# Side-chain swaps in a minibinder against a bacterial TfoX N-terminal domain protein

A phenylalanine on a target loop was the landmark of this site, surrounded by residues from the helices and a connecting loop of a 66-residue minibinder. The target was a bacterial TfoX N-terminal domain-containing protein. All structures and effects described here came from computation, not from experiment.

Target sequence: MSSDPGFLEYVLDQLAMGPELEHKRLFGEYGLWLDGRIVALVCDDQLLVKPTDAGRELLGGAPPEVPPYPEARGWLLVEDLDDGEALRRLLRGTAAALPVAKGRKTRR

Starting binder: NSNLSPRARRRVLRRMLRLAERLIRRHPDAAEISPEEAVRVLLAFAEGDAEAAEAMLRRAVRKYDQ

The predicted pose of the binder on its target:
Amino acid sequence: MSSDPGFLEYVLDQLAMGPELEHKRLFGEYGLWLDGRIVALVCDDQLLVKPTDAGRELLGGAPPEVPPYPEARGWLLVEDLDDGEALRRLLRGTAAALPVAKGRKTRR
Amino acid sequence: NSNLSPRARRRVLRRMLRLAERLIRRHPDAAEISPEEAVRVLLAFAEGDAEAAEAMLRRAVRKYDQ
């Protein structure tokens, strides 16, 4: 239902992405945004990554999928939080697989 | 995803926006994102199913109205 701030701190510490990764509270959970796109949730003391085929491949093809809410689709559960480089690769790969947020124009 | 007409979907989304605005105004610590972003995030969780996203939002409202 909600996540401990200490678990969030651990996840952010392992990711070590600094200001590149934004985190914000959302109704007792935490969303993680990369380049304006939500890529992950810290939910129920788990790191759940937005499902993409790229993310599944990076997690070995068939990671567990866990819904953040009963009404939601399954998101990719990250079971190994000890490899920061793998985590960064996963979040960056997920962001790259998503459409550009909010209709933002990239050039003028 | 539910099979709402575009008009019905817009009504649900506008209702969600009003609920999110009220919730965040009454409980500023409930979210660090705008009501508009909160609605977008809940829709993402629900794969665009506006009724499912509204159910998630109403769950949050019940939690904070205690």
């Amino acid at each position: 239902m909600s996540s401990d701030p200490g678990f969030l701190e651990y996840v952010l510490d392992q990711l070590a992405m600094g200001p590149e990764l934004e985190h914000k509270r959302l109704f007792g959970e935490y969303g993680l945004w990369l380049d304006g796109r939500i890529v992950a949730l810290v939910c129920d003391d788990q790191l759940l990554v937005k499902p993409t085929d790229a993310g599944r491949e990076l997690l070995g093809g068939a990671p567990p999928e866990v819904p953040p809410y009963p009404e939601a689709r399954g998101w990719l559960l990250v079971e190994d939080l000890d490899d920061g480089e793998a985590l960064r690769r996963l979040l960056r790969g997920t962001a790259a697989a998503l459409p550009v947020a909010k209709g933002r124009k990239t050039r003028r | 995803n539910s099979n709402l007409s575009p008009r019905a979907r817009r009504r649900v989304l506008r209702r969600m926006l009003r609920l999110a605005e009220r919730l965040i105004r009454r409980h500023p610590d409930a979210a660090e994102i705008s009501p508009e972003e909160a609605v977008r995030v809940l829709l993402a969780f629900a794969e665009g199913d506006a009724e499912a996203a509204e159910a998630m939002l109403r769950r949050a409202v019940r939690k904070y109205d205690q």

That phenylalanine was target F27. Each step was compared with the working design, meaning the best binder up to that point.

## Step 1: I24L

Given I24L, the model expected essentially unaltered binding. Binder position 24, in helix 1, only grazed target F27 with either isomer, and I24 stayed.

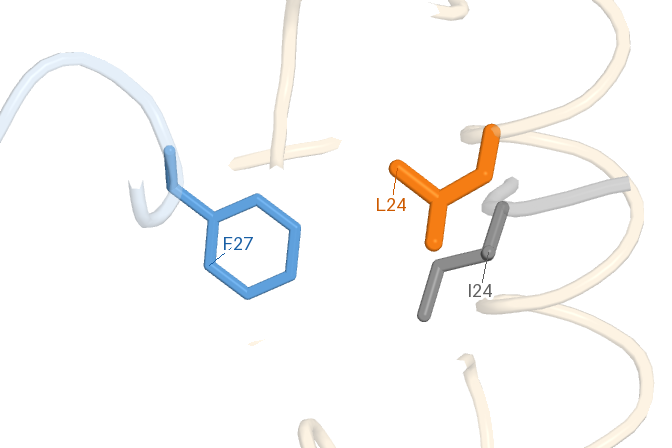
I24L beside target F27, with the old side chain gray, the new one orange and the target blue. Throughout, dashed lines are the polar contacts of just the one model drawn; the text goes by what most predictions agree on, which may be fewer bonds.

## Step 2: E32Y and L57M

Predicted binding for the E32Y and L57M variant was weaker than for the working design. Binder loop residue E32 had lain against target K24 and R25, hydrogen bonding to the R25 backbone, while L57 in helix 3 had touched target F27. The variant could not be placed reliably, so neither swap could be singled out. Both were dropped.

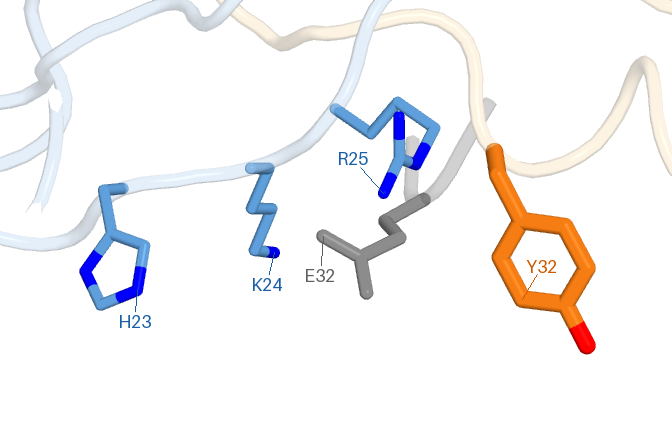
E32Y, laid onto the earlier design's pose, with target H23, K24 and R25.

## Step 3: I33V

After I33V, the binder was predicted to bind about as before. The shorter loop residue still met target K24 and W33 but no longer reached L26, a contact that seemed dispensable. The working design kept I33.

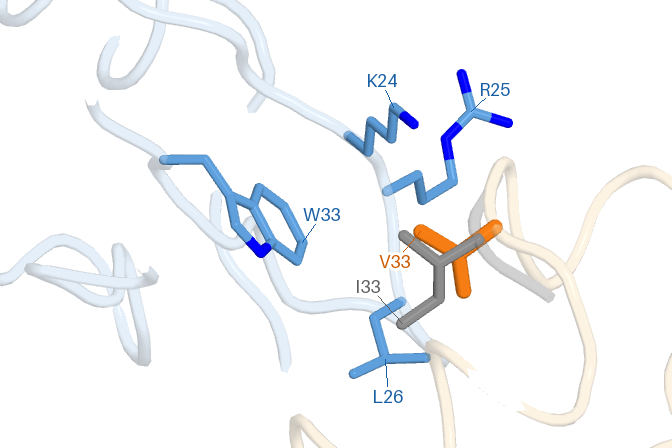
I33V with target K24, R25, L26 and W33.

## Step 4: V41S

Given V41S, the model expected little change in binding. V41, in binder helix 2, had rested against target L26 and I38, whereas serine only brushed L26 and W33. Those hydrophobic contacts apparently counted for little, but the swap offered no gain and was left out.

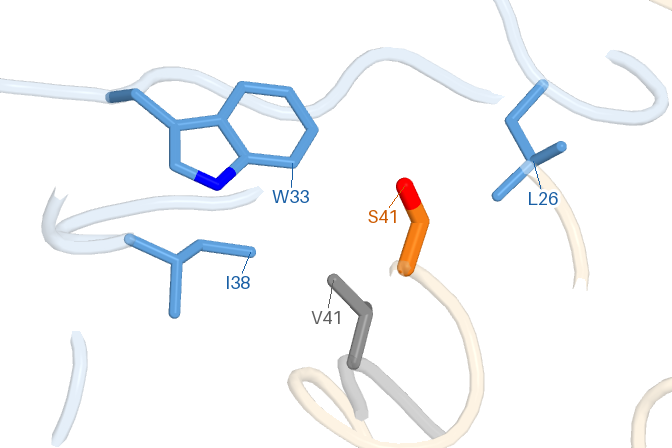
V41S with target L26, W33 and I38.

## Step 5: A44I

Computed binding strength for A44I was higher than for the working design. Alanine in helix 2 had scarcely reached target K50, while isoleucine settled against both K50 and I38. The larger side chain probably filled spare room, since lysine's hydrocarbon stem can serve as a hydrophobic partner. A44I was carried forward.

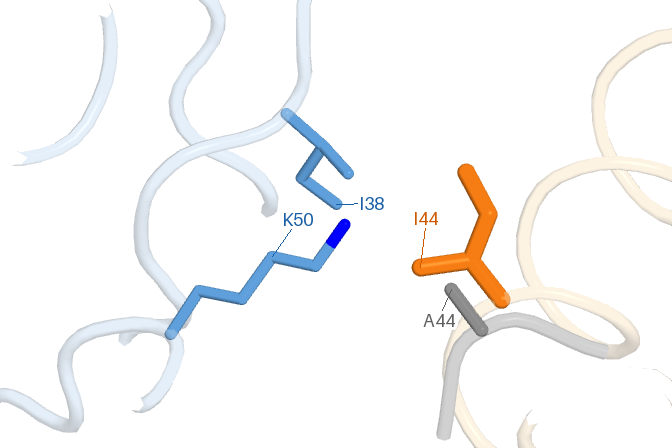
A44I with target I38 and K50.

## Step 6: L57K

After L57K, the binder was predicted to bind far more loosely. Leucine had sat against target F27, and the lysine variant had no trustworthy bound arrangement. Putting a charge into that hydrophobic cluster was the likely cost. L57 stayed.

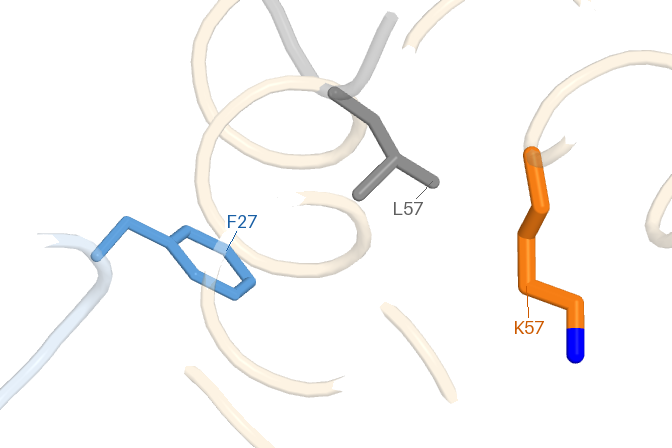
L57K, laid onto the earlier design's pose, with target F27.

## Step 7: A60Y

Given A60Y, the model expected diminished binding. Tyrosine in helix 3 kept alanine's contact with target F27 and added packing and a hydrogen bond with target Y69. Despite further gains nearby, binder L57 lost target F27 and binder V41 lost target L26. The big ring may have crowded its neighbours, and it was not kept.

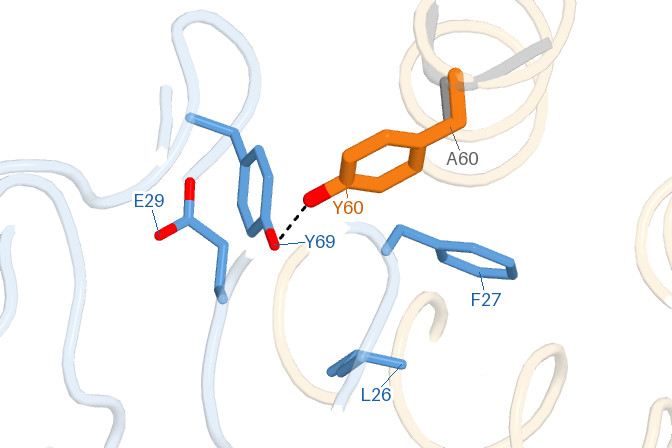
A60Y with target L26, F27, E29 and Y69.

## Step 8: L23M and Y64I

Modelled binding for L23M with Y64I fell below that of the working design. Both positions, in helices 1 and 3, still touched target F27. However, the tyrosine's hydrogen bond to the target G28 backbone disappeared, and binder I44 slipped off target K50. Either swap could have been responsible, and both were discarded.

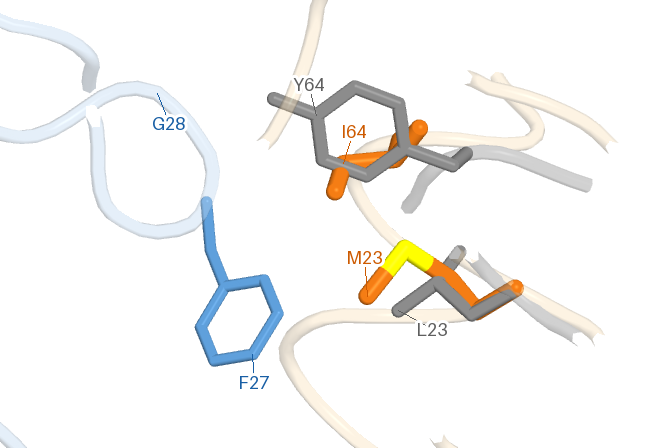
Y64I and L23M with target F27 and G28.

## Step 9: I33H

After I33H, looser binding was predicted. Histidine hydrogen bonded to the target R25 backbone but gave up target W33, while binder V41, I44 and F45 lost target I38, K50 and W75, respectively. The polar ring may have shifted helix 2 at a cost that the new contacts could not cover. I33 stayed.

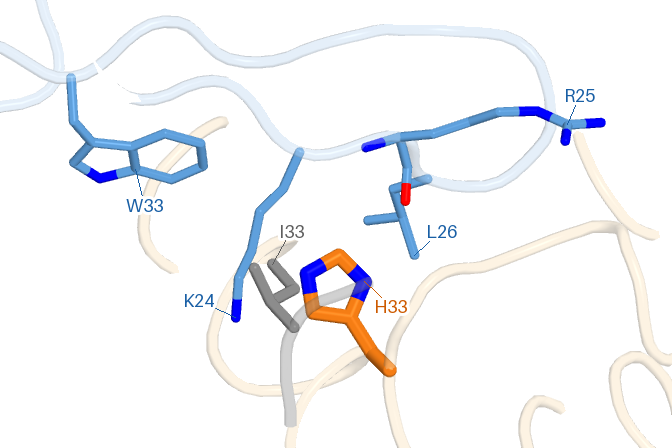
I33H with target K24, R25, L26 and W33.

## Step 10: V41M and L57Q

Given V41M and L57Q together, the model expected reduced binding. Binder M41 retained target I38 but not L26, and Q57 made no lasting contact where leucine had met target F27. Binder F45 also left target L26 and I38. Lost hydrophobic packing was a plausible cause, and the pair was set aside.

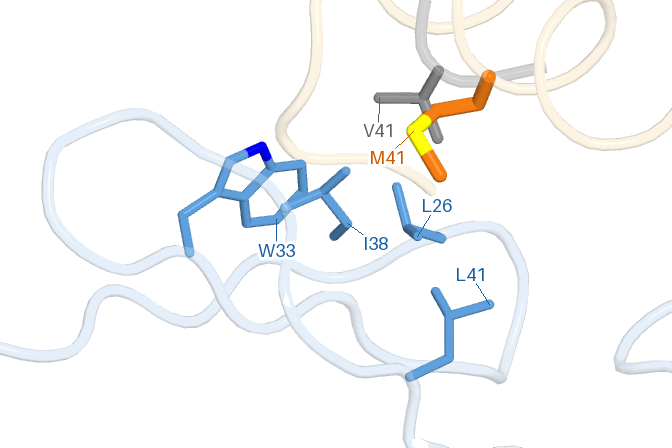
V41M with target L26, W33, I38 and L41.

## Step 11: L57Q

Predicted binding strength for L57Q alone was far lower than for the working design. Glutamine again failed to replace leucine against target F27, suggesting that even an uncharged polar group suited this spot poorly. The contacts did not explain why the drop had been milder alongside V41M. L57 remained.

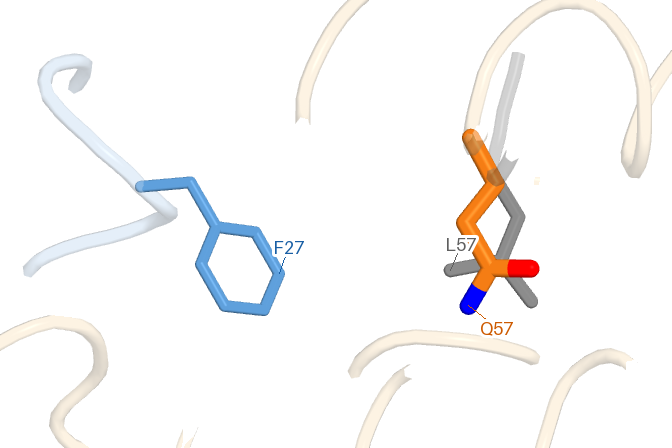
L57Q with target F27.

## Step 12: I33V and A60I

After I33V and A60I, the binder was expected to bind more tightly. V33 again held target K24 and W33 without L26, while I60 reached target Y69 as well as F27. Since I33V had been neutral earlier, A60I was the likelier contributor, though it was never tried alone. Isoleucine perhaps bridged the target's rings without the bulk of tyrosine. Both swaps joined the working design.

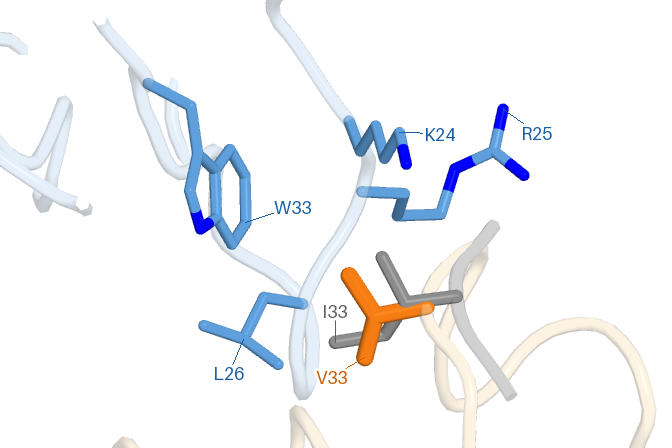
I33V with target K24, R25, L26 and W33.

## Step 13: F45M

Given F45M, the model expected improved binding. Methionine in helix 2 preserved the contacts with target L41, P68 and Y69 and the backbone hydrogen bond with R73, but let go of A72 and W75. Elsewhere, binder I24 and A31 met target F27 as L42 left it, and binder D29 gained a backbone hydrogen bond to target R25. A flexible side chain may have let the whole binder seat better. F45M was adopted.

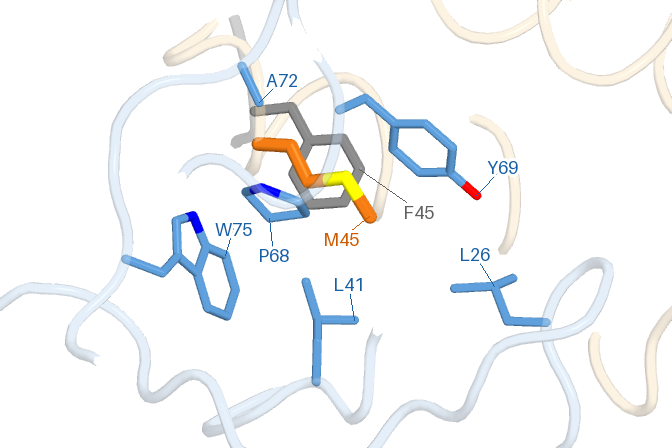
F45M with target L26, L41, P68, Y69, A72 and W75.

## Step 14: A52E

Computed binding for A52E was weaker than for the working design. Alanine in helix 3 had just skimmed target E71, so glutamate put negative charges side by side. Repulsion was the likely cause, and binder I44, M45 and A55 also lost packing. A52 stayed.

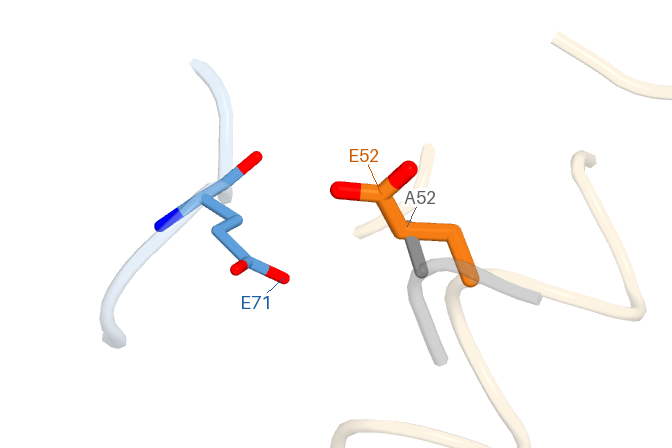
A52E with target E71.

## Step 15: K63M

After K63M, predicted binding stayed about the same. This helix 3 position traded a hydrogen bond to the backbone of target M1 for packing against that residue. Chain ends are often mobile, so perhaps neither contact mattered much. K63 was retained.

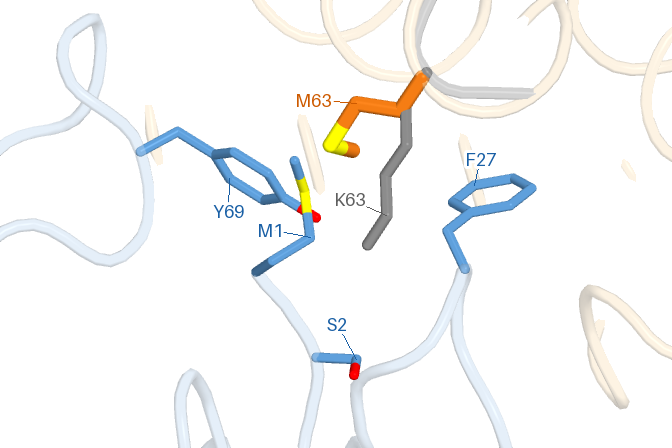
K63M with target M1, S2, F27 and Y69.

## Step 16: R59K

Given R59K, the model expected diminished binding. Lysine in helix 3 preserved the salt bridge with target E71, but leaned on that residue instead of target P70. Arginine's longer reach and flat end group seemingly offered something beyond charge, and R59 stayed.

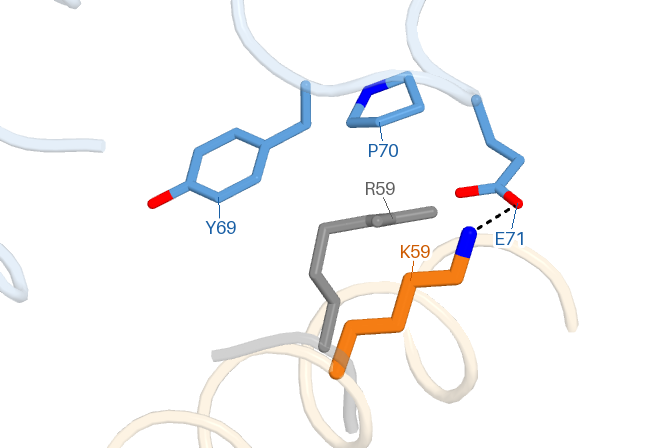
R59K with target Y69, P70 and E71.

## The resulting design: I33V, A44I, F45M and A60I

The working design from step 13 was the best overall, with predicted binding far stronger than the starting binder's.

Final binder: NSNLSPRARRRVLRRMLRLAERLIRRHPDAAEVSPEEAVRVLLIMAEGDAEAAEAMLRRIVRKYDQ

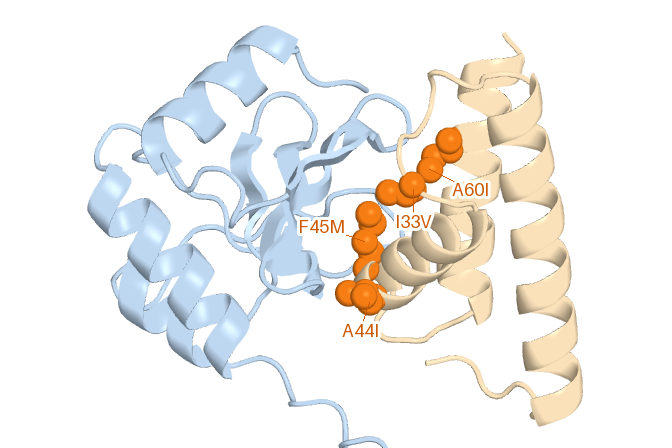
The final complex, with the target pale blue, the binder pale orange and side chains that differ from the start as orange spheres.

## What this target wanted from a binder

The predictions favored a hydrophobic enclosure for target F27, lined by binder L23, I24, A38, I60 and Y64. Leucine was strongly preferred over lysine or glutamine at binder position 57, even though it was not among the final model's direct contacts. In helix 2, the best design had isoleucine at 44 against target I38 and K50, and flexible methionine at 45 against target L41, P68 and Y69. Binder position 33 suited valine or isoleucine beside target W33, while positions 24, 41 and 63 tolerated some change.

Polar contacts framed this core. Binder A30, E32 and M45 paired backbone to backbone with target F27, R25 and R73, and binder E47 and R59 formed salt bridges with target R73 and E71.

The predictions argued against polar or charged residues at binder position 57, an acid at 52, histidine at 33, tyrosine at 60 and lysine in place of arginine at 59. At both 33 and 60, they favored a medium-sized aliphatic side chain over a ring that brought an extra hydrogen bond.